# Side-chain swaps in a minibinder against a Flavobacteriales pyrophosphokinase

The target is 2-amino-4-hydroxy-6-hydroxymethyldihydropteridine pyrophosphokinase, an enzyme of folate biosynthesis, from unclassified Flavobacteriales. The sequence used may be a single domain of the protein.

Target sequence: MHHICYVSVGSNMGNKILNCQTAFQHIGHLADIQDVSSFYHTEPWGYIDKSDYINVVLKLRTSITPHKLLHEFKKIEKLMGRSYSRSIGEYEARIIDLDILFFDNFIIDNDNLCIPHPRLYFRNFVLKPLSEIAPGLICPLKNKSILKILEDSSDDSVVNLYTH

Starting minibinder, 65 residues: MLSRKEQIAELKAEAERYEAQFDALHKYDKKYGMKDPEIHKANLKEFMKFYKAYMRTFRKLNALQ

Here is the predicted structure of the unmutated complex.
Amino acid sequence: MHHICYVSVGSNMGNKILNCQTAFQHIGHLADIQDVSSFYHTEPWGYIDKSDYINVVLKLRTSITPHKLLHEFKKIEKLMGRSYSRSIGEYEARIIDLDILFFDNFIIDNDNLCIPHPRLYFRNFVLKPLSEIAPGLICPLKNKSILKILEDSSDDSVVNLYTH
Amino acid sequence: MLSRKEQIAELKAEAERYEAQFDALHKYDKKYGMKDPEIHKANLKEFMKFYKAYMRTFRKLNALQ
């Protein structure tokens, strides 16, 4: 049995393109990567000195469950992203962020897993790459295409194609 | 008792109010939460509370349509 899912990959630390490509190798052990968006960069926001975020969206074909996929993503994040201490409740940028955006037409609302991803609607750094590879995908919750969701988005973040 | 059409309209309005709340929480987190992990954590908790209510509204709406 095969499932289609869309996932977000992001990095704001170190060699961000290499980090994303390394994550693709790990994801490739769990799923067949059927499509990859362009890379996008987001201008820094806030007063803390930080690098631009790089984001990319993947279309995957997989035979594993949404909960198993989440579990494996947590393992990949731990493997890759432990350059700095997470002690004492500090919020820190991760080397890599992996998020499940959609999994088939499922609507899941469990303690540890929410699909569609609850915050995708407010994040142009997700919506832009997703709309590149799946503009006509219908969100099962909002019953709107990804393109329409992007058009309706109130996010004012500047998200541009990364050309390097 | 509200008609089916009136019930659908009320649920759509309710969903729109939750969506406005999500926008407000997102903007607050962007302005303050990225500078303060405790604000970010509290904001995420509040967002998830309203999102679960929104999911219930969506389920009711789908049952009527």
């Amino acid at each position: 049995m095969h499932h289609i899912c869309y996932v977000s990959v992001g990095s704001n630390m170190g060699n961000k393109i290499l980090n994303c490509q390394t994550a693709f190798q790990h994801i490739g052990h769990l799923a067949d990567i059927q499509d990859v968006s362009s890379f996008y960069h987001t201008e820094p926001w806030g007063y803390i000195d930080k690098s631009d975020y790089i984001n990319v969206v993947l279309k995957l074909r997989t035979s594993i469950t949404p909960h198993k996929l989440l579990h494996e993503f947590k393992k990949i994040e731990k493997l890759m992203g432990r350059s700095y201490s997470r002690s004492i409740g500090e919020y820190e940028a991760r080397i890599i962020d992996l998020d499940i955006l959609f999994f088939d037409n499922f609507i899941i609302d469990n303690d540890n897993l929410c699909i569609p991803h609850p915050r995708l609607y407010f994040r142009n750094f997700v919506l832009k790459p997703l709309s590149e590879i799946a503009p006509g995908l219908i969100c099962p919750l909002k019953n709107k295409s990804i393109l329409k969701i992007l058009e309706d988005s109130s996010d004012d973040s500047v998200v541009n194609l990364y050309t390097h | 008792m509200l008609s089916r059409k009136e019930q659908i309209a009320e649920l759509k309005a309710e969903a729109e109010r939750y969506e406005a709340q999500f926008d407000a929480l997102h903007k607050y987190d962007k302005k303050y939460g990225m500078k303060d992990p405790e604000i970010h954590k509290a904001n995420l908790k509040e967002f998830m509370k309203f999102y679960k209510a929104y999911m219930r509204t969506f389920r009711k709406l789908n049952a009527l349509q």

The site on the target is made largely of loops and strands. It runs from I107 to N110 and from C114 to R119, takes in Y121 and F122 on a helix, and includes the loop segments P140 to K142 and S154 to D156.

All structures and binding outcomes here are computed predictions, and none has been measured. Each mutant carries swaps in the binder and is compared with the current lead, the best design up to that point. The first lead is the starting design, which has no reliable placement on the target.

## 1. M34R

M34R, in the binder's first helix, brings no appreciable predicted change. The binder's position is uncertain with either methionine or arginine, so neither can be assigned contacts. The starting design remains the lead.

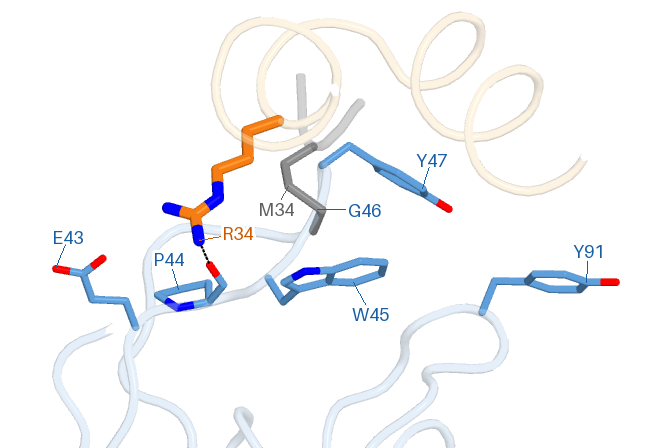
M34R near target E43, P44, W45, G46, Y47 and Y91, with the old side chain in gray, the new one in orange and target residues in blue. In every panel, a dashed line is a polar contact in that particular model; the text follows the consensus of the predictions, so the two can differ.

## 2. K35V

With K35V, predicted binding stays about level. Trading a flexible, charged side chain on the first helix for a short, nonpolar one leaves the complex as uncertain as before, and the swap is dropped.

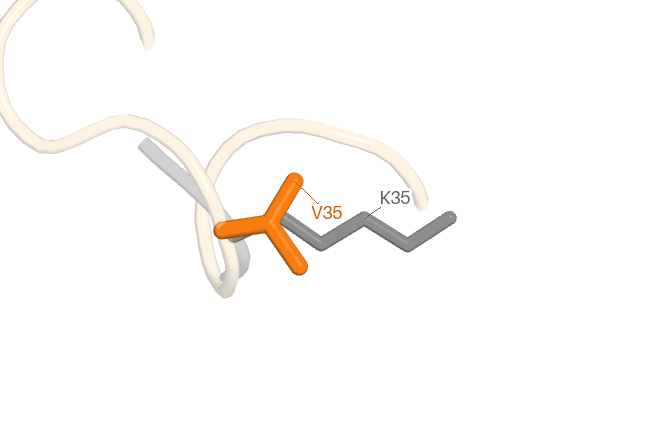
K35V, with the old binder laid onto the new pose and no target residue near enough to draw.

## 3. L44Y/M48W

L44Y/M48W gives a predicted loss. Both swaps put bulky aromatic rings on the second helix, but neither lead nor mutant docks convincingly, so contacts cannot explain the result. The pair is set aside.

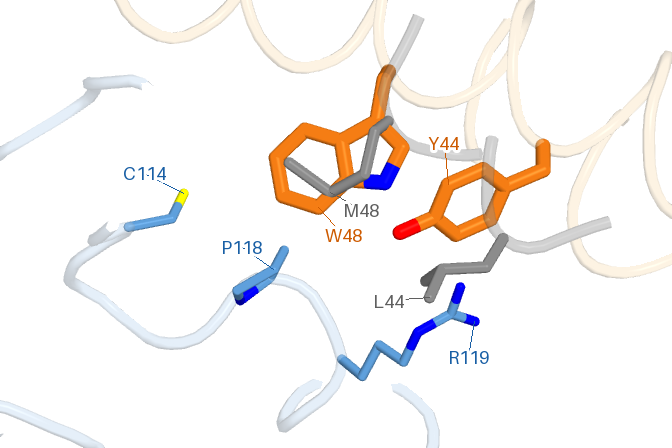
L44Y/M48W with target C114, P118 and R119.

## 4. F58V

F58V produces a large predicted gain. The binder now takes up a well-defined position, with V58 on its second helix resting against target L141. Valine keeps the position hydrophobic with much less bulk, which suggests that phenylalanine is too large to let the helix settle against this loop. This mutant becomes the current lead.

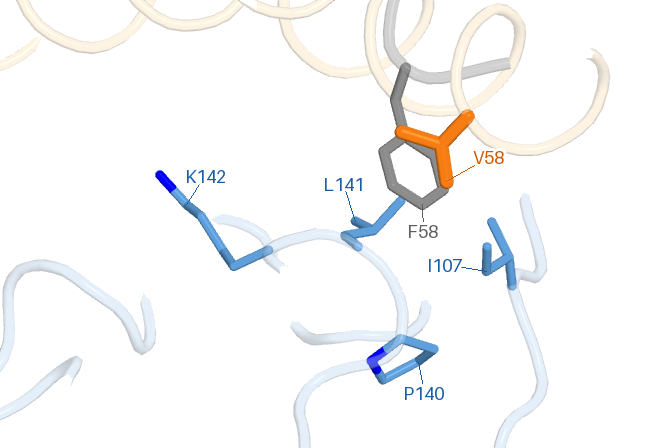
F58V with target I107, P140, L141 and K142.

## 5. E19Q

A large predicted loss follows from E19Q. In the lead, E19 on the first helix lies against target K142 and forms a salt bridge with it, whereas the mutant cannot be placed reliably. Glutamine has nearly the shape of glutamate, so the missing negative charge is the likely cause. E19 stays.

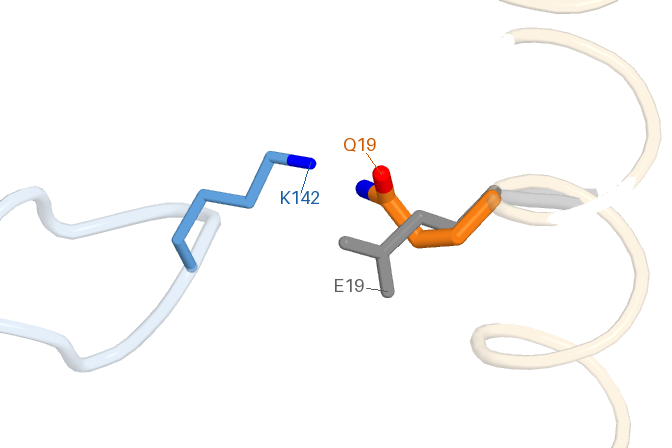
E19Q beside target K142, with the mutant laid onto the earlier design's pose.

## 6. K52S

K52S results in a large predicted loss. Binder K52 reaches from the second helix to target D109, touching it and forming a salt bridge. With serine, the binding mode becomes uncertain, plausibly because a short, neutral side chain offers neither the reach nor the charge. The lead keeps lysine.

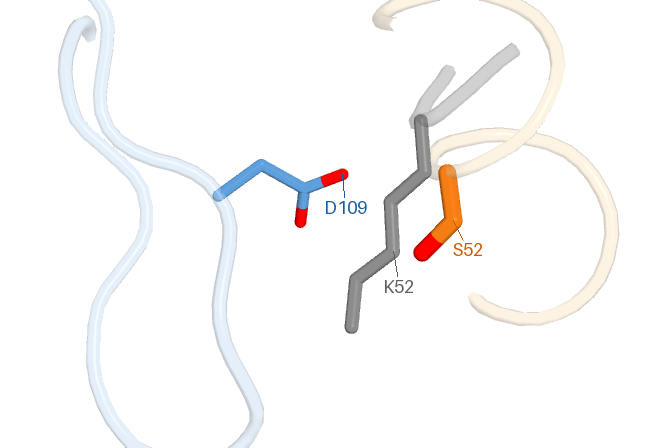
K52S with target D109.

## 7. N62D

For N62D, the outcome is a large predicted loss. Binder N62, near the end of the second helix, only grazes target I107, yet the aspartate mutant has no dependable placement. So faint a contact does not explain the loss, although the added negative charge may be unwelcome here. N62 is retained.

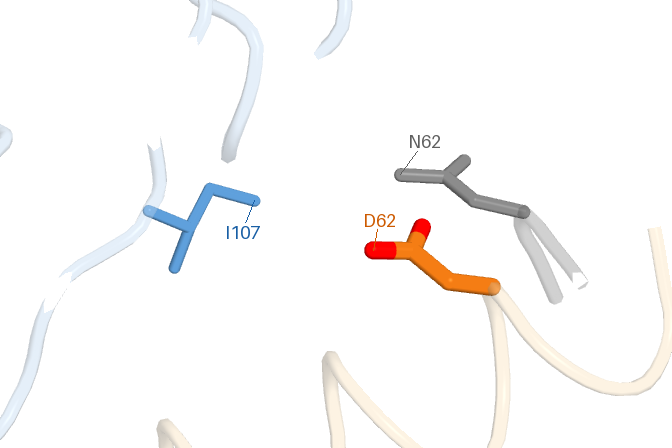
N62D with target I107.

## 8. Y54W

Y54W leaves predicted binding essentially unchanged. On the second helix, Y54 leans on target L141 and hydrogen bonds to its backbone. Tryptophan gives up that bond but spreads across target Y121, L141 and K142. Meanwhile, binder Y51 loses touch with target L141, and binder M55 with target I107. The broader ring seems to repay about what it costs, and the lead keeps Y54.

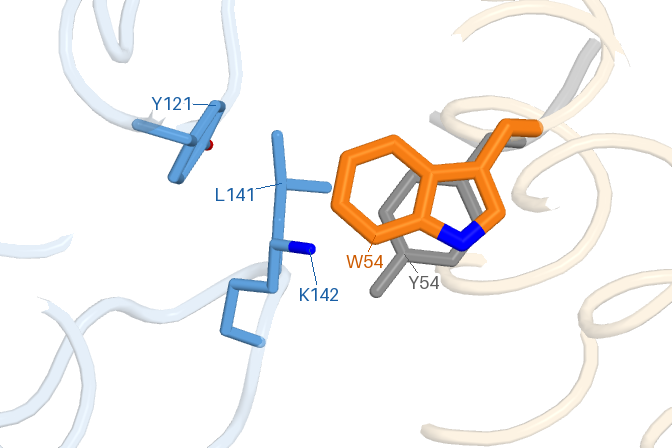
Y54W with target Y121, L141 and K142.

## 9. K52I

K52I causes a large predicted loss and is not kept. The lysine that pairs with target D109 is gone, and the binder no longer docks with any certainty. Since hydrophobic isoleucine fares like small, polar serine, this position appears to need a long, positively charged side chain.

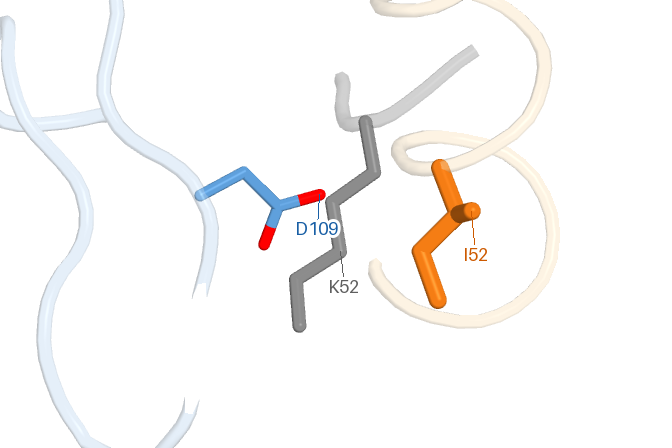
K52I beside target D109, with the mutant laid onto the earlier design's pose.

## 10. H26R

The H26R mutant shows a large predicted loss. In the lead, H26 on the first helix sits against target F122, while arginine leaves the complex poorly defined. A compact ring may suit this aromatic neighbor better than a long, charged chain does. Histidine stays.

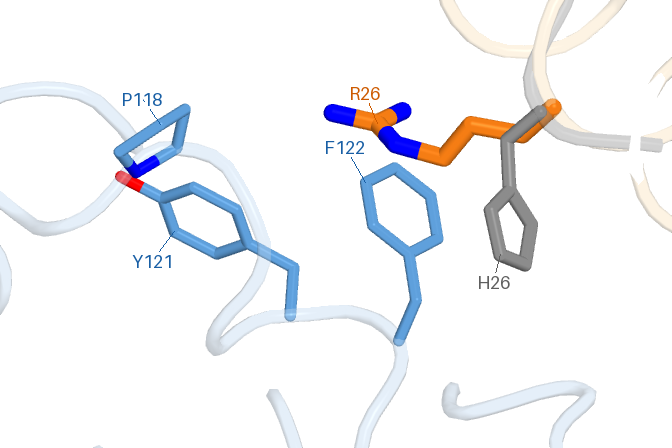
H26R with target P118, Y121 and F122, the mutant laid onto the earlier design's pose.

## 11. Y54I/R59F

Together, Y54I/R59F bring a large predicted loss. In the lead, binder Y54 contacts target L141 and bonds to its backbone, and binder R59 lies along target I107. The mutant has no trustworthy placement. Isoleucine cannot make the tyrosine's hydrogen bond, and phenylalanine is stiffer than arginine, but either swap or both could be responsible. Neither is carried forward.

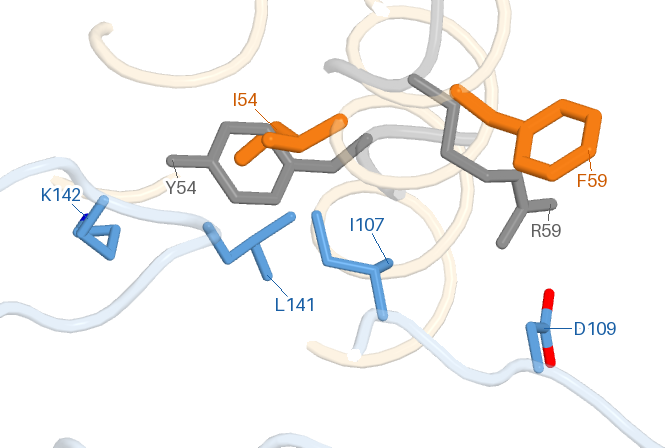
Y54I/R59F with target I107, D109, L141 and K142.

## 12. F47M/Y51I

F47M/Y51I comes out as a large predicted loss. Binder F47 covers target P118 and F122. A turn further along the second helix, Y51 nestles among target C114, P118, Y121 and L141, hydrogen bonding to Y121 and to the backbone of target P116. Without these rings, the binder's position is unresolved. They probably form the core of the interface, though this mutant cannot separate their roles. Both stay.

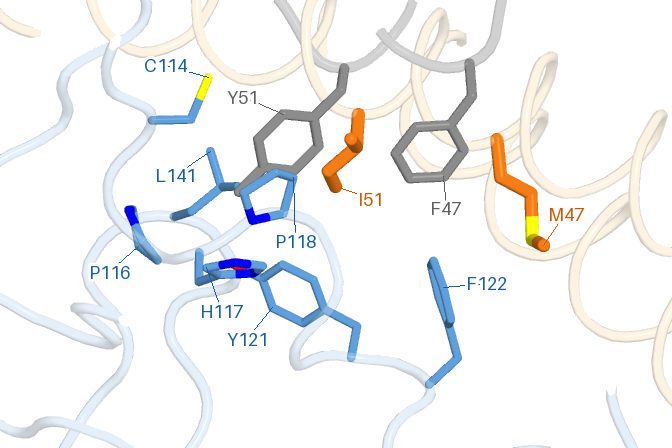
F47M/Y51I with target C114, P116, H117, P118, Y121, F122 and L141.

## 13. F22W

F22W yields a predicted loss. On the first helix, F22 meets target F122, and tryptophan keeps that contact while extending to target Y121 and K142. The added contacts do not account for a loss, though the larger ring may fit awkwardly. The lead retains phenylalanine.

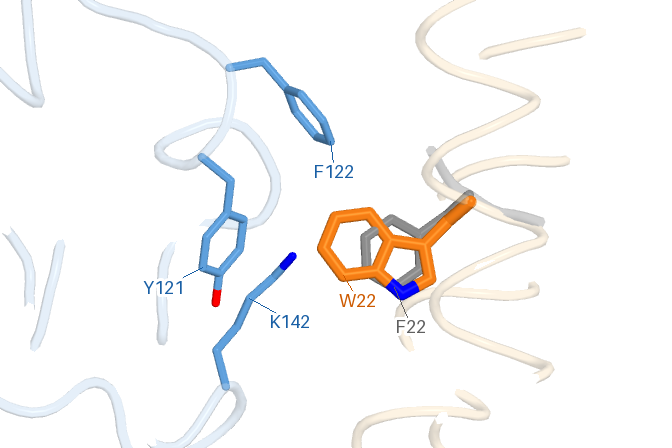
F22W with target Y121, F122 and K142.

## 14. D23E

D23E earns a predicted gain. Aspartate on the first helix only brushes target F122 and K142, whereas glutamate rests against F122 and forms a salt bridge with K142. The charge is the same, so the benefit probably comes from the reach of the extra methylene group. This mutant, carrying F58V and D23E, becomes the current lead.

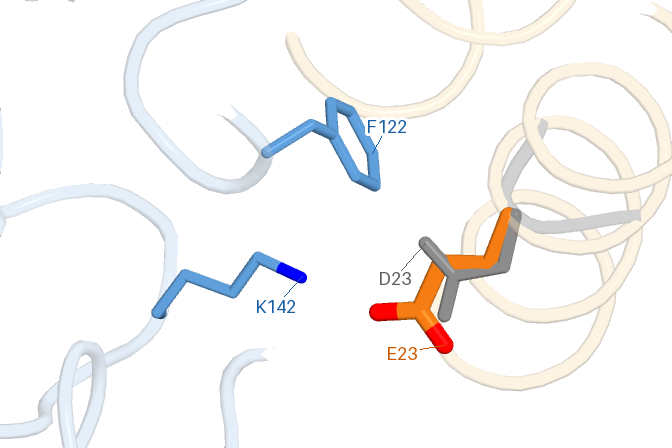
D23E with target F122 and K142.

## 15. M55V

A predicted loss accompanies M55V. From the second helix, M55 spans target I107, D109, C114 and L141, of which valine reaches only D109 and L141. Nearby, binder F47 parts from target P118, and binder Y51 loses its contact with target C114 and its hydrogen bond to target Y121. The short, branched side chain seems to underfill the space and unsettle its neighbors. M55 stays.

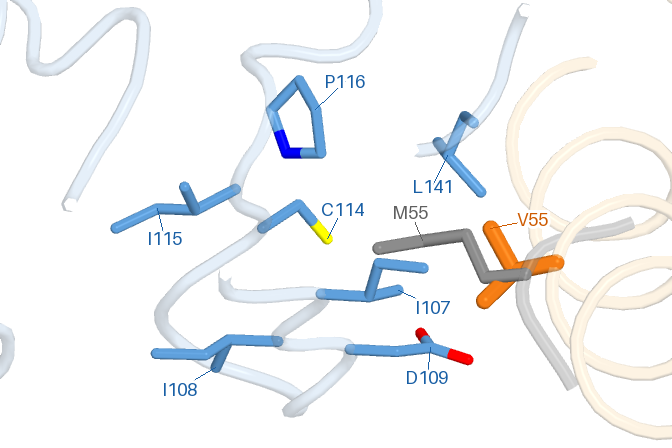
M55V with target I107, D109, C114, L141 and neighboring residues.

## 16. E23D/Y54F

E23D/Y54F registers a predicted loss. Returning to aspartate removes the salt bridge to target K142 and most of the contact with target F122. Binder F54 still touches target L141 but lacks the hydroxyl to bond with its backbone. The earlier D23E result suggests that the reversal contributes, while the cost of Y54F alone is unknown. The lead is unchanged.

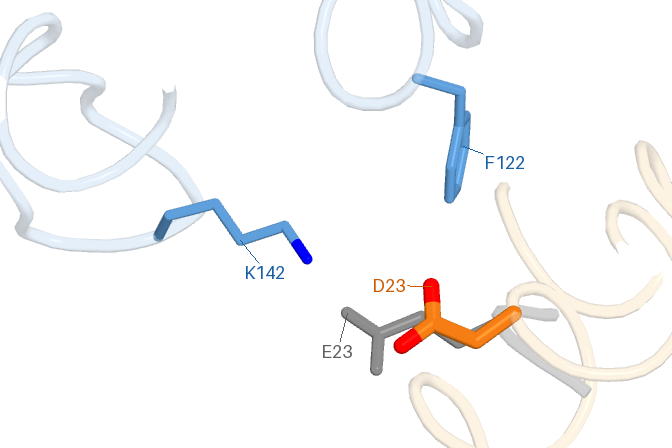
The E23D swap with target F122 and K142.

## 17. L44E/R59M

L44E/R59M delivers a predicted gain. On the second helix, L44 hardly reaches target R119, while glutamate forms a salt bridge with it. Binder H26 also gains a hydrogen bond to that arginine. Binder M59 preserves the contact with target I107, now with an uncharged side chain against a nonpolar partner. Both changes make chemical sense, but neither is tested alone. The mutant becomes the current lead.

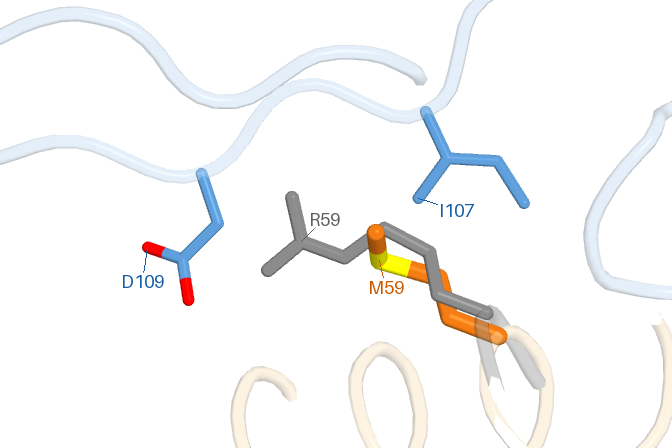
The R59M swap with target I107 and D109.

## 18. Y51Q

Y51Q leads to a large predicted loss. Glutamine still touches target C114 and P118, but it loses the tyrosine's packing against target Y121 and L141 and its hydrogen bonds to target Y121 and P116.

The effects spread widely. Binder E23 trades its salt bridge with target K142 for a hydrogen bond to target S154, binder H26 loses its bond to target R119, and binder K52 no longer lies against target D109. Binder M34 and P37 now meet target G46 and Y47, respectively. The binder appears to shift without tyrosine to anchor it, and the swap is dropped.

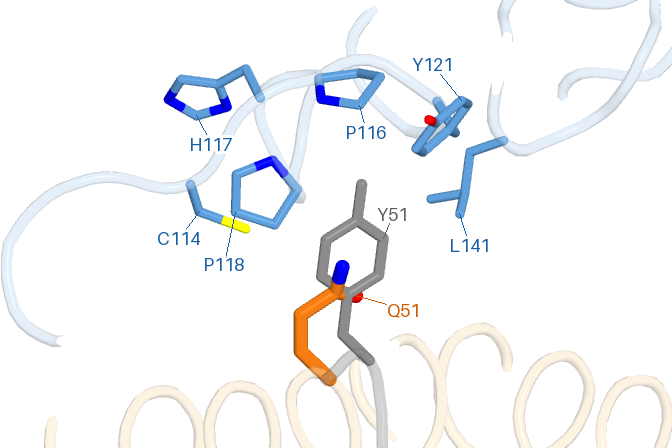
Y51Q with target C114, P116, H117, P118, Y121 and L141.

## The best design

The best design overall is mutant 17, which differs from the start by D23E/L44E/F58V/R59M. It shows a large predicted gain over the starting design, and its interface is modelled with confidence.

Final sequence: MLSRKEQIAELKAEAERYEAQFEALHKYDKKYGMKDPEIHKANEKEFMKFYKAYMRTVMKLNALQ

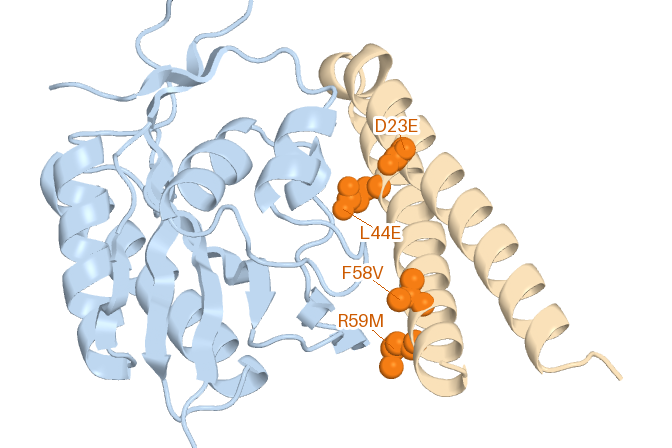
The whole final complex, with the target in pale blue, the binder in pale orange and the side chains that differ from the start as orange spheres.

## What this target wants from a binder

The predictions favor an aromatic and hydrophobic core on the binder's second helix. Position 51 suits tyrosine, which fits among target C114, P118, Y121 and L141 while hydrogen bonding to target Y121 and the P116 backbone. Around it, binder F47 covers target P118, R119 and F122, and the long, flexible M55 stretches from target I107 to L141. Position 58 does far better with a small valine than with phenylalanine. Position 54 accepts tyrosine or tryptophan, and methionine is accommodated at 59. On the first helix, the rings of F22 and H26 are the preferred partners for target F122.

Around this core, the predictions favor complementary charges with enough reach: binder E19 and E23 for target K142, and binder K52 for target D109. Binder E44 pairs with target R119 and binder K30 with target D155 and D156, though their individual contributions are untested.

The changes to avoid, for predicted binding, are removing the charge at binder position 19 or 52, shortening the side chain at 23 or 55, and giving up the ring at 51. Tryptophan at 22, arginine at 26, phenylalanine at 58 and aspartate at 62 are also disfavored. A larger side chain that touches more of this target does not necessarily bring a predicted gain.